Tuning an antibody against a Streptomyces acyl carrier protein

The starting design is an antibody Fv whose heavy and light chains sit together on a mostly helical face of the target, an acyl carrier protein from Streptomyces. All structures and binding changes here are computed predictions, not measurements.

Target sequence: MKAEYGNEADRTAALIEIWREVLGPQHLDEDSDLFEAGGASMHVLEIVGRVSEVMDVNVRLRQIFEYSTPKSLSVFLGASQLQSER

Starting design: VH: DVQLQESGPGLVKPSQSLSLTCTVTGYSDLDQVIQNWIRQFPGNKLEWMGYIDFFGLTVYNPSLKSRISITRDTSKNQFFLQLNSVTTEDTATYYCAINVELSQYWGQGTLVTVSA VL: DIVLTQSPTIMSVSPGEKVTLTCSASSSDPSSLLYWYQQKPGSSPKVWIYSTSRLASGVPARFSGSGSGTSYSLTISSMEAEDAASYFCLQVPGDILTFGGGTKLELK

Modelled complex:
Amino acid sequence: MKAEYGNEADRTAALIEIWREVLGPQHLDEDSDLFEAGGASMHVLEIVGRVSEVMDVNVRLRQIFEYSTPKSLSVFLGASQLQSER
Amino acid sequence: DVQLQESGPGLVKPSQSLSLTCTVTGYSDLDQVIQNWIRQFPGNKLEWMGYIDFFGLTVYNPSLKSRISITRDTSKNQFFLQLNSVTTEDTATYYCAINVELSQYWGQGTLVTVSA
Amino acid sequence: DIVLTQSPTIMSVSPGEKVTLTCSASSSDPSSLLYWYQQKPGSSPKVWIYSTSRLASGVPARFSGSGSGTSYSLTISSMEAEDAASYFCLQVPGDILTFGGGTKLELK
């Protein structure tokens, strides 16, 4: 994961921006569920690809379904980074 | 290398069903991707026909939804198109395609002619 | 039902000139994704631009995409011979996919 996303707040802000870019203009915040915001199968694939590319991480579809808000995904990515550093 | 290959009859009679198979090689997780059928008419116009998603749920073009069925067999790494009650207006090159994150892979296409 | 209109149907451009291809939607969908595809004769279409403005892998930097609402553009800052192809826009209104009619870009 790129160093600029090591902080949870910075990571969450970046994920909110990805949600906004993929799901279009609407009110989105750290608690916005991508499916409730109008996300469908194509949006999920684009979010997986965008997160993996922007943050240089390996994110799976299953993880996007399990962690479908910017905050929850941010927390998951942080926990995964600590585990790989051990 | 991800490769897709369409197969099926190249000639179908009006009022019958068109059936095609897409065989995927170089990628084995069809339940992690979206599988599409697209056709291109004479004159180059493209039409998305439908897809089956990573849960096996189908979404069809409303213009076709009474005639179309998309299914898959993940154990064979294949997905299928059935188009019922065809007319000469269904003559087109048929493509299969898969969406893998930000990438999209297409078959070479197969011409299906509907003629008496 | 969203209809995507691409005009003109054929465009001839000299090398080095700026190209702008347009895609107009019959209505706006704020959750809709907009894609551009390039197709050369004898080949299947390839994703060229996704999410309105993001270049697919391997696409030259002279390409760009923009737009919102009902009006979208693909721009080539300086036409190259290899850019001669047909270009299609595609939009994902809700979870259905709709193609535009295409523009054939020819080298003059």
């Amino acid at each position: 994961m790129k160093a600029e996303y090591g902080n949870e707040a910075d990571r969450t802000a970046a994920l909110i921006e990805i949600w906004r870019e993929v799901l279009g203009p609407q009110h989105l915040d750290e608690d916005s569920d991508l499916f409730e915001a109008g996300g469908a199968s194509m949006h999920v694939l684009e979010i997986v690809g965008r997160v993996s590319e922007v943050m240089d991480v390996n994110v799976r579809l299953r993880q996007i379904f399990e962690y479908s808000t910017p905050k929850s995904l941010s927390v998951f990515l942080g926990a995964s980074q600590l585990q790989s550093e051990r | 290398d991800v490769q897709l290959q369409e197969s099926g009859p190249g000639l179908v009679k009006p009022s019958q069903s068109l059936s095609l198979t897409c065989t995927v090689t170089g990628y084995s997780d069809l339940d992690q991707v979206i599988q599409n059928w697209i056709r291109q008419f004479p004159g180059n116009k493209l039409e998305w026909m439908g897809y089956i998603d990573f849960f096996g749920l189908t979404v069809y073009n409303p213009s076709l939804k009474s005639r179309i069925s998309i299914t898959r067999d993940t154990s064979k790494n294949q997905f299928f198109l059935q188009l019922n009650s065809v007319t000469t207006e269904d003559t087109a090159t048929y493509y299969c395609a898969i969406n893998v994150e930000l990438s999209q892979y297409w078959g070479q296409g197969t011409l299906v002619t509907v003629s008496a | 039902d969203i209809v995507l209109t691409q005009s003109p149907t054929i465009m001839s451009v000299s090398p080095g000139e700026k190209v702008t291809l347009t895609c107009s939607a019959s209505s706006s969908d704020p959750s809709s994704l907009l894609y551009w595809y390039q197709q050369k004769p004898g080949s299947s279409p390839k994703v060229w631009i996704y999410s309105t403005s993001r270049l697919a892998s391997g696409v030259p930097a002279r390409f760009s995409g923009s737009g919102s609402g009902t009006s979208y553009s693909l721009t080539i800052s300086s036409m190259e011979a290899e850019d001669a192809a047909s270009y299609f826009c595609l939009q994902v209104p809700g979870d259905i996919l709709t193609f535009g009619g295409g523009t054939k870009l020819e080298l003059k």

Numbering is sequential along each chain. Antibody residues are marked heavy or light, and all others belong to the target.

Heavy Phe54 rests on a hydrophobic patch of Val44, Leu45, Leu61 and Phe65, while heavy Asp53 hydrogen bonds to Ser41. Heavy Glu101 and heavy Leu102 lie over Gly49. The light chain covers Met42 and His43, with light Tyr35 and light Ser51 hydrogen bonding to Glu46. Each candidate is built on the current lead, initially this design, and compared with it.

Does heavy Asp53Thr + heavy Phe54Leu improve binding to the target?

Result: No, it is predicted to be a large regression. The original pair supplies a hydrogen bond to Ser41 and broad hydrophobic packing. The candidate cannot be placed reliably on the target, so there are no new contacts to show which mutation is responsible.

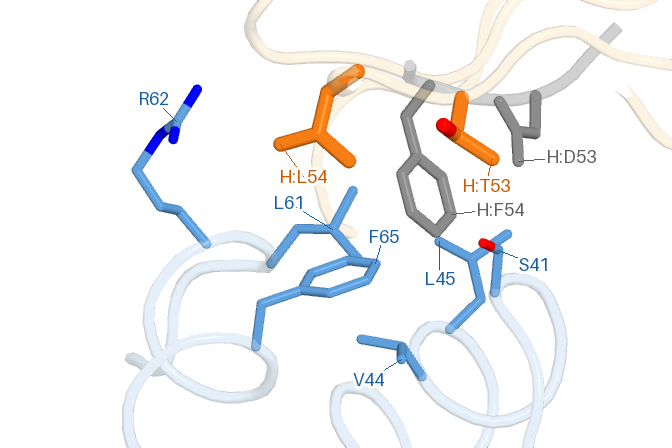
Heavy Asp53Thr + heavy Phe54Leu near Ser41, Leu61 and Phe65, with old side chains gray, new ones orange and target residues blue. The close-ups each come from a single predicted structure, whose polar contacts are dashed; only those that persist from model to model count as bonds in the text.

Would heavy Val33Ala + heavy Tyr51His + light Tyr35Phe be worth keeping?

Result: Not especially; predicted binding barely changes. Light Phe35 still touches Met42 but lacks the hydroxyl that bonded to Glu46. Heavy His51 loses the Ser41 contact, heavy position 33 remains peripheral, and light Arg54 switches its salt bridge from Glu21 to Glu53. The lost contacts appear dispensable or compensated.

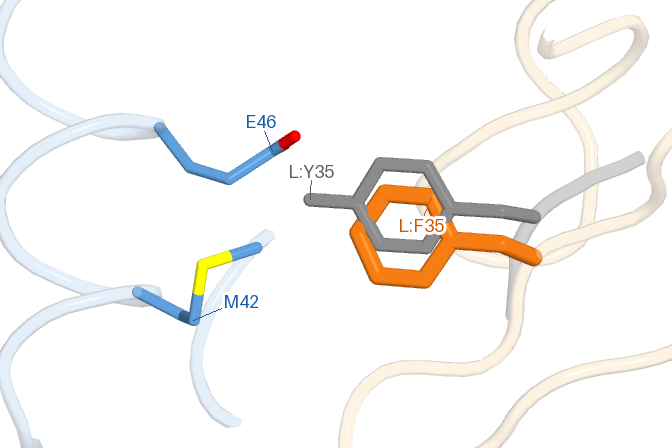
Light Tyr35Phe beside target Met42 and Glu46.

Is it true that heavy Phe54Leu + heavy Phe55Tyr leaves binding unaffected?

Result: No, predicted binding rises, and this becomes the current lead. Heavy Leu54 gives up Ser41, Val44 and Leu45, keeps Leu61 and Phe65, and adds Arg62. Heavy Tyr55 stays against Phe65. Heavy Gln32 now reaches Arg62 and heavy Glu101 reaches Arg60, suggesting a better fit along this basic stretch. Neither mutation can take sole credit, but the leucine is evidently acceptable here, which casts suspicion on heavy Asp53Thr in the first candidate.

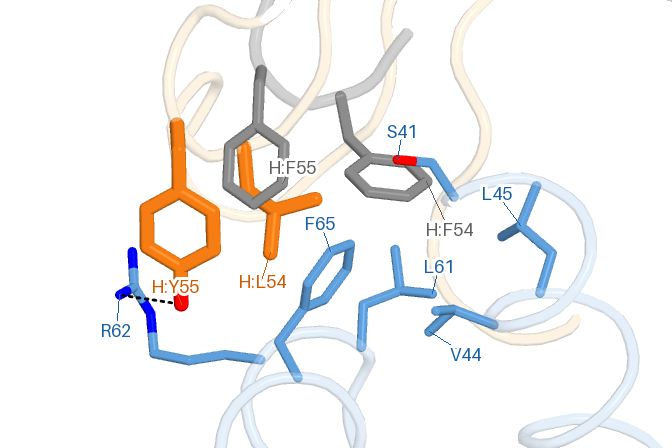
Heavy Phe54Leu + heavy Phe55Tyr with target Leu45, Leu61, Arg62 and Phe65.

Is heavy Tyr55Phe + heavy Glu101Gly + light Arg54Tyr an improvement?

Result: No, modelled binding is worse. Heavy Glu101 packs against Val48, forms a salt bridge with Arg60 and hydrogen bonds to the Leu61 backbone, whereas glycine only grazes the surface. That is a plausible cause, although light Tyr54 also trades a salt bridge with Glu53 for a hydrogen bond and packing with Arg50. Heavy Phe55 keeps the Phe65 contact.

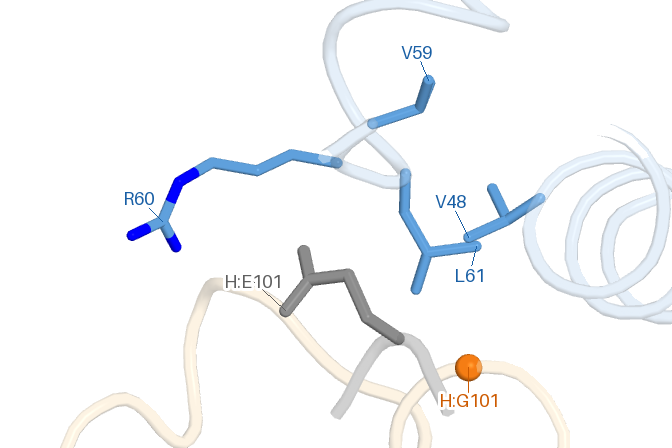
Heavy Glu101Gly beside target Val48, Arg60 and Leu61.

If heavy Glu101Ser + light Leu33Val were adopted, would it be worth keeping?

Result: No, predicted binding declines sharply. Serine has neither the reach nor the charge that glutamate brings to Arg60, and valine shortens a side chain resting on Glu46. No dependable bound arrangement emerges, so these explanations remain tentative.

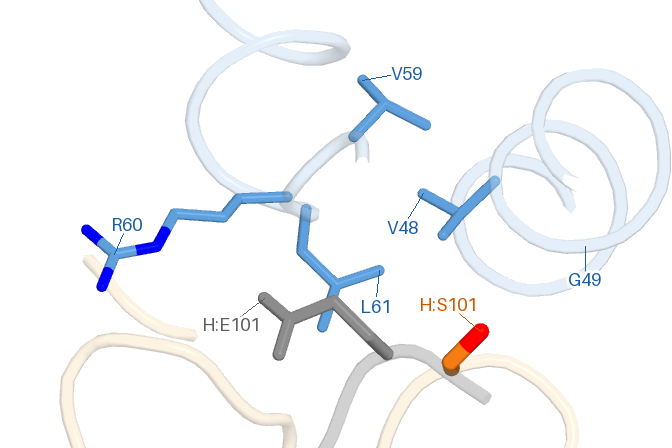
Heavy Glu101Ser with target Val48, Gly49, Arg60 and Leu61.

Would binding be unaffected by heavy Leu102Trp + light Gly94Asn?

Result: No, it is expected to drop. Heavy Leu102 touches Val48 and Gly49, but tryptophan keeps only Gly49, and heavy Glu101 loses its bond to the Leu61 backbone. The bulky ring may displace the loop. Light Asn94 also loses glycine's faint contact with His43.

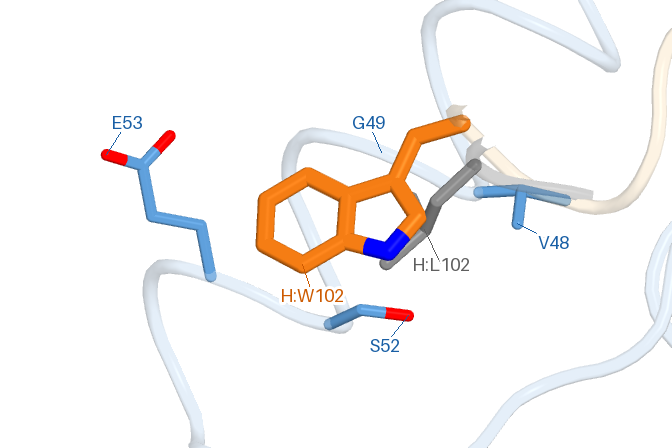
Heavy Leu102Trp near target Val48, Gly49, Ser52 and Glu53.

Does heavy Gln32Glu represent an improvement in binding?

Result: Yes, a predicted improvement, and it joins the current lead. The glutamine already lies against Arg62 and hydrogen bonds to it. Glutamate has almost the same shape, so it preserves the packing while forming a salt bridge. With only one mutation involved, charge pairing is the likely explanation.

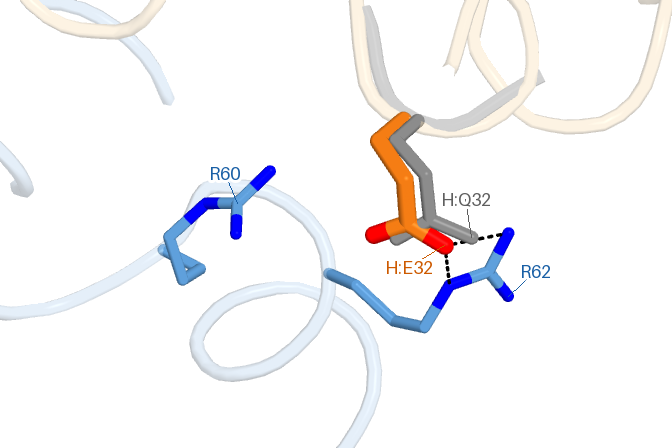
Heavy Gln32Glu beside target Arg60 and Arg62.

Is light Leu33His + light Val92Leu + light Pro93Tyr worth adopting?

Result: Yes, computed binding improves, and all three are carried forward. Light His33 retains the Glu46 contact, adds packing against Val22 and hydrogen bonds to that residue's backbone, which a leucine side chain cannot do. The longer light Leu92 reaches His43 as well as Met42. Light position 93 has no consistent contact before or after. The gains apparently outweigh lost packing between heavy Tyr55 and Arg62 and between light Asp95 and Ala40, though each mutation's share is unknown.

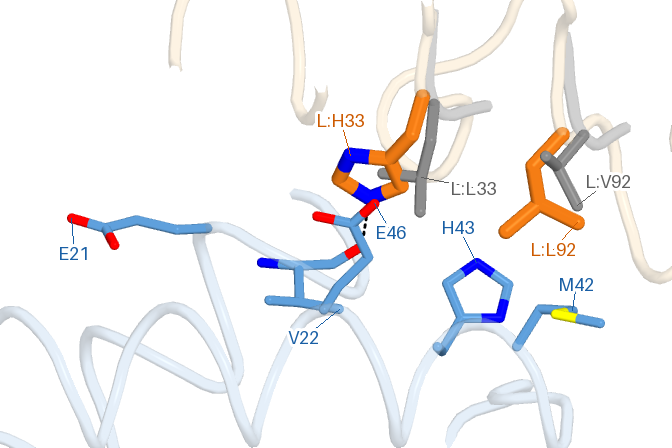
Light Leu33His + light Val92Leu with target Val22, Met42, His43 and Glu46.

Does heavy Asn36Ser + heavy Asn99Ser leave binding where it is?

Result: Yes, predicted binding is essentially unaffected, and the current lead stays. Heavy position 36 still only brushes Met42, and heavy position 99 still meets Leu45. The smaller polar side chains seem to do the same job.

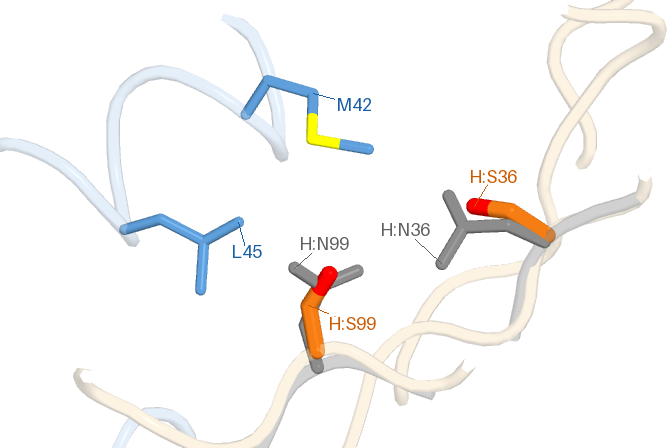
Heavy Asn36Ser + heavy Asn99Ser near target Met42 and Leu45.

Does heavy Asn36Ala + light Ser31Tyr improve on the current lead?

Result: No, it is a predicted regression. Light Tyr31 keeps Leu23 and adds Gly24, but the backbone hydrogen bond to His43 disappears, perhaps because the loop shifts to fit the ring. Heavy Ala36 loses a marginal contact with Met42, and Glu46 changes hydrogen bond partner from light Ser51 to light His33.

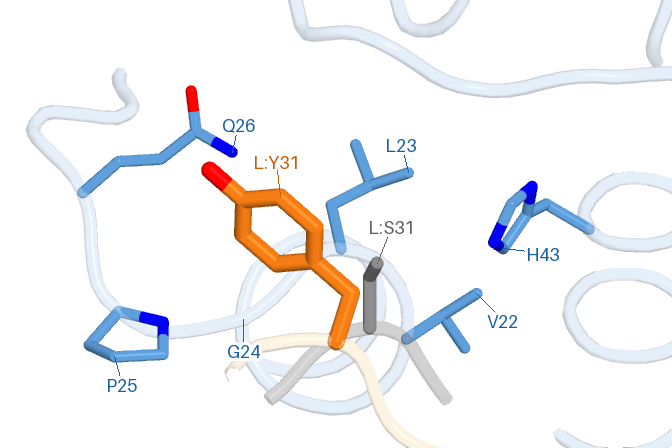
Light Ser31Tyr beside target Leu23, Gly24 and His43.

Would heavy Leu54Phe + light Ser51Asp be worth keeping?

Result: No, modelled binding declines. Light Asp51 gains a salt bridge with Arg50, but replaces a hydrogen bond to Glu46 with a probably repulsive meeting of negative charges. Heavy Phe54 and heavy Tyr55 both lose contacts with Arg62, while heavy Glu101 lets go of Val48 and the Leu61 backbone. Either mutation could be costly.

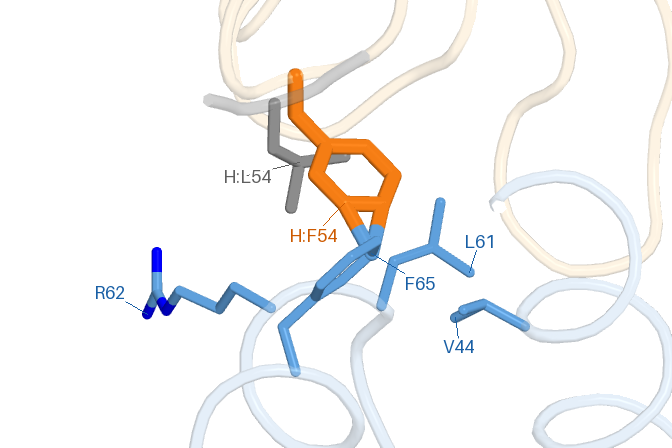
Heavy Leu54Phe with target Val44, Leu61, Arg62 and Phe65.

Is it true that heavy Leu54Phe + light Ser31Arg + light Gly94Ala makes no difference?

Result: No, predicted binding drops. Light Arg31 keeps the His43 bond and adds hydrogen bonds to the backbones of Leu23 and Ala37, while light Ala94 loses only glancing contacts. On the heavy side, position 54 again leaves Arg62, and heavy Asp31 and heavy Tyr55 lose their bonds to it. Both candidates restoring this phenylalanine disturb Arg62, which suggests leucine fits better.

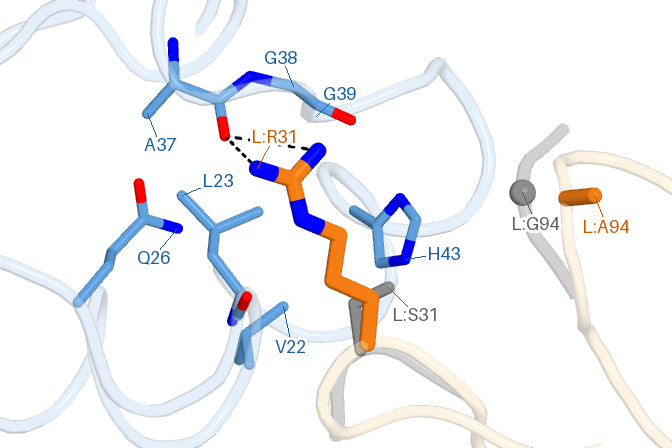
Light Ser31Arg + light Gly94Ala near target Leu23, Ala37, Gly38 and His43.

Is heavy Tyr55Phe alone an improvement?

Result: No; computed binding is neither better nor worse, and tyrosine stays. Removing the hydroxyl costs a hydrogen bond to Arg62, but the ring still rests against Phe65. That particular bond seems to contribute little.

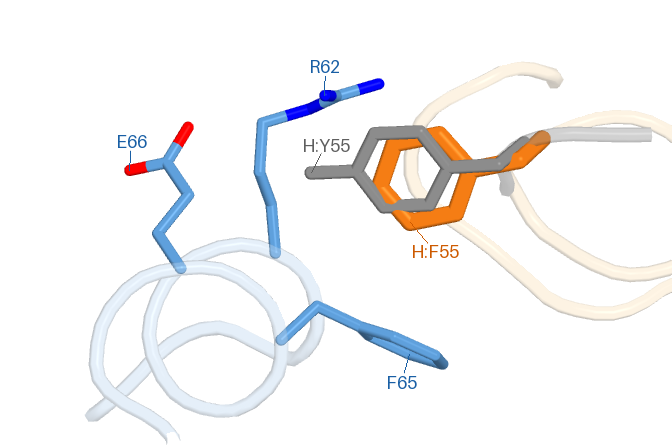
Heavy Tyr55Phe beside target Arg62, Phe65 and Glu66.

If heavy Asn36Tyr + light Ser51Asn were adopted, would it earn its place?

Result: No, binding is predicted to decline. Heavy Tyr36 makes fuller contact with Met42, but light Asn51 fails to keep serine's hydrogen bond to Glu46. Heavy Glu101 also loses its Arg60 packing and Leu61 backbone bond. Added bulk may be pushing other parts of the interface out of alignment.

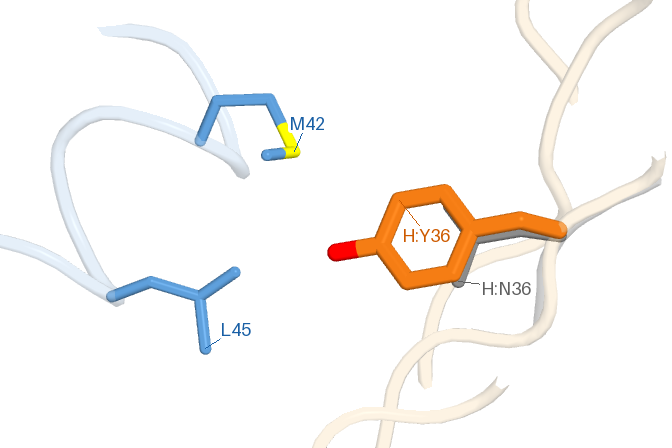
Heavy Asn36Tyr with target Met42 and Leu45.

Would heavy Leu54Ala leave binding unaffected?

Result: No, predicted binding falls steeply. Leucine spans Leu61, Arg62 and Phe65, whereas alanine reaches only Phe65. The hydrogen bonds from heavy Tyr55 to Arg62 and from heavy Glu101 to Leu61 also go, and a new salt bridge between heavy Asp31 and Arg62 does not compensate. A methyl group is probably too small to fill this site.

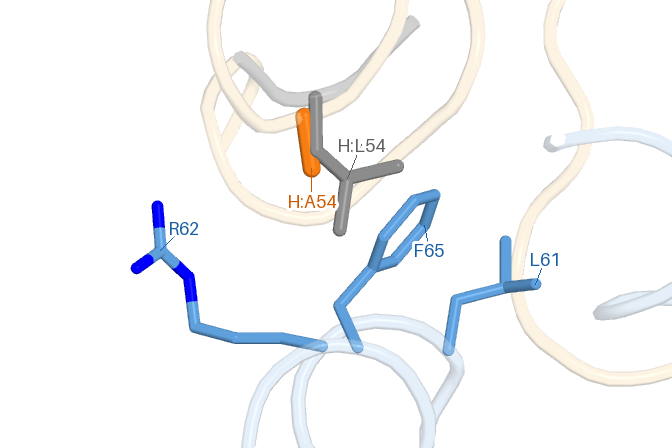
Heavy Leu54Ala beside target Leu61, Arg62 and Phe65.

Does heavy Asp53Ser improve binding?

Result: No, the prediction is a regression. Aspartate hydrogen bonds to Ser41 and packs against it, while serine hardly reaches it. Heavy Ile34 loses its Ser41 contact too, so the aspartate may help seat this part of the heavy chain.

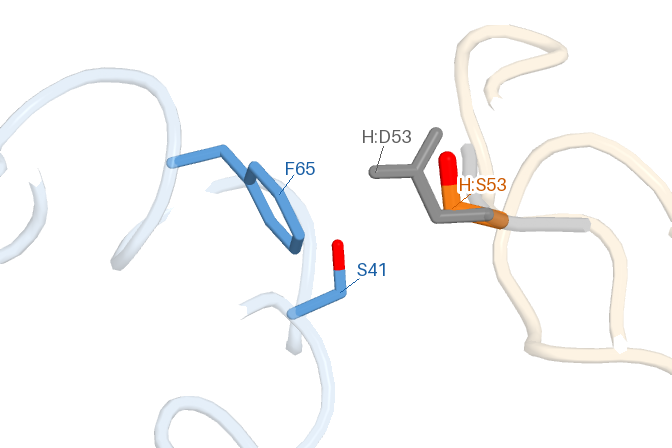
Heavy Asp53Ser near target Ser41 and Phe65.

Would light Gly94Pro be worth keeping?

Result: Not especially; modelled binding barely moves, and glycine stays. Where glycine skims Ala40 and His43, proline makes a backbone hydrogen bond to His43. However, light Ser31 loses its own bond to His43 and its Leu23 contact, and Glu46 swaps light Ser51 for light His33. The gains and losses seem to cancel.

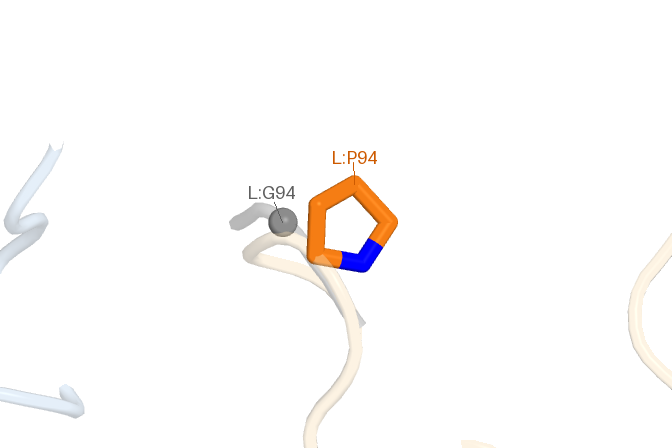
Light Gly94Pro, with no target residue close enough to be drawn.

Is binding unchanged by heavy Glu101Tyr + heavy Leu102His?

Result: No, it is expected to weaken. Heavy Tyr101 still touches Arg60 and heavy His102 still touches Gly49, but both lose Val48, and the Leu61 backbone bond is gone. Light Arg54 regains a salt bridge with Glu21 without making up the difference. These rings seem to fit less well than the flexible side chains they replace.

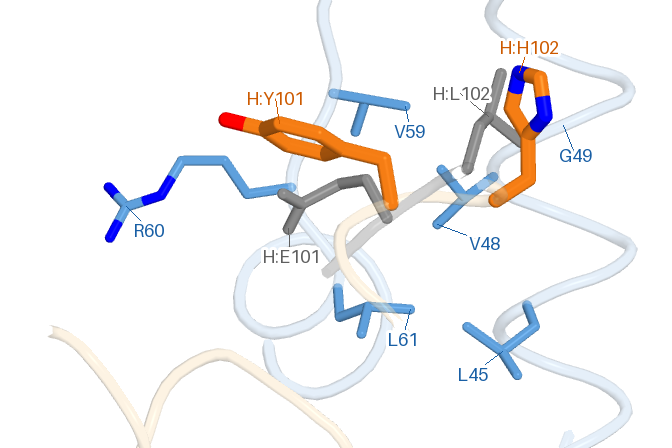
Heavy Glu101Tyr + heavy Leu102His with target Val48, Gly49, Arg60 and Leu61.

The best design overall carries heavy Gln32Glu + heavy Phe54Leu + heavy Phe55Tyr + light Leu33His + light Val92Leu + light Pro93Tyr. Its interface is modelled with confidence, and its predicted binding is far better than the starting design's.

Final design: VH: DVQLQESGPGLVKPSQSLSLTCTVTGYSDLDEVIQNWIRQFPGNKLEWMGYIDLYGLTVYNPSLKSRISITRDTSKNQFFLQLNSVTTEDTATYYCAINVELSQYWGQGTLVTVSA VL: DIVLTQSPTIMSVSPGEKVTLTCSASSSDPSSHLYWYQQKPGSSPKVWIYSTSRLASGVPARFSGSGSGTSYSLTISSMEAEDAASYFCLQLYGDILTFGGGTKLELK

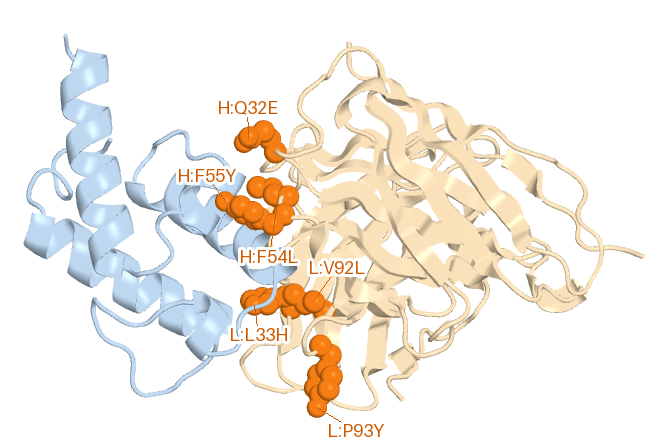
The final complex, with the target pale blue, the antibody pale orange and side chains that differ from the start as orange spheres.

For this target, the predictions favor acidic side chains facing Arg60 and Arg62, supported by moderately sized hydrophobic ones. Single mutations give the clearest evidence: glutamate at heavy 32 to pair with Arg62, aspartate at heavy 53 to bond with Ser41, and leucine at heavy 54 to span Leu61, Arg62 and Phe65. At heavy 55, either tyrosine or phenylalanine serves against Phe65.

Combined mutations suggest keeping glutamate at heavy 101 for Arg60 and the Leu61 backbone, and leucine at heavy 102 for Val48 and Gly49. On the light chain, they favor histidine at 33 by Val22, leucine at 92 over Met42 and His43, and small serines at 31 and 51 to bond with His43 and Glu46.

The predictions argue against cutting back heavy 53 or 101, shrinking heavy 54 to alanine, putting rings at heavy 101 or 102, and placing an acid beside Glu46. Above all, they favor preserving the fit along Arg60 to Arg62: every candidate seen to lose the bond from heavy Glu101 to the Leu61 backbone fares worse, whatever it gains elsewhere.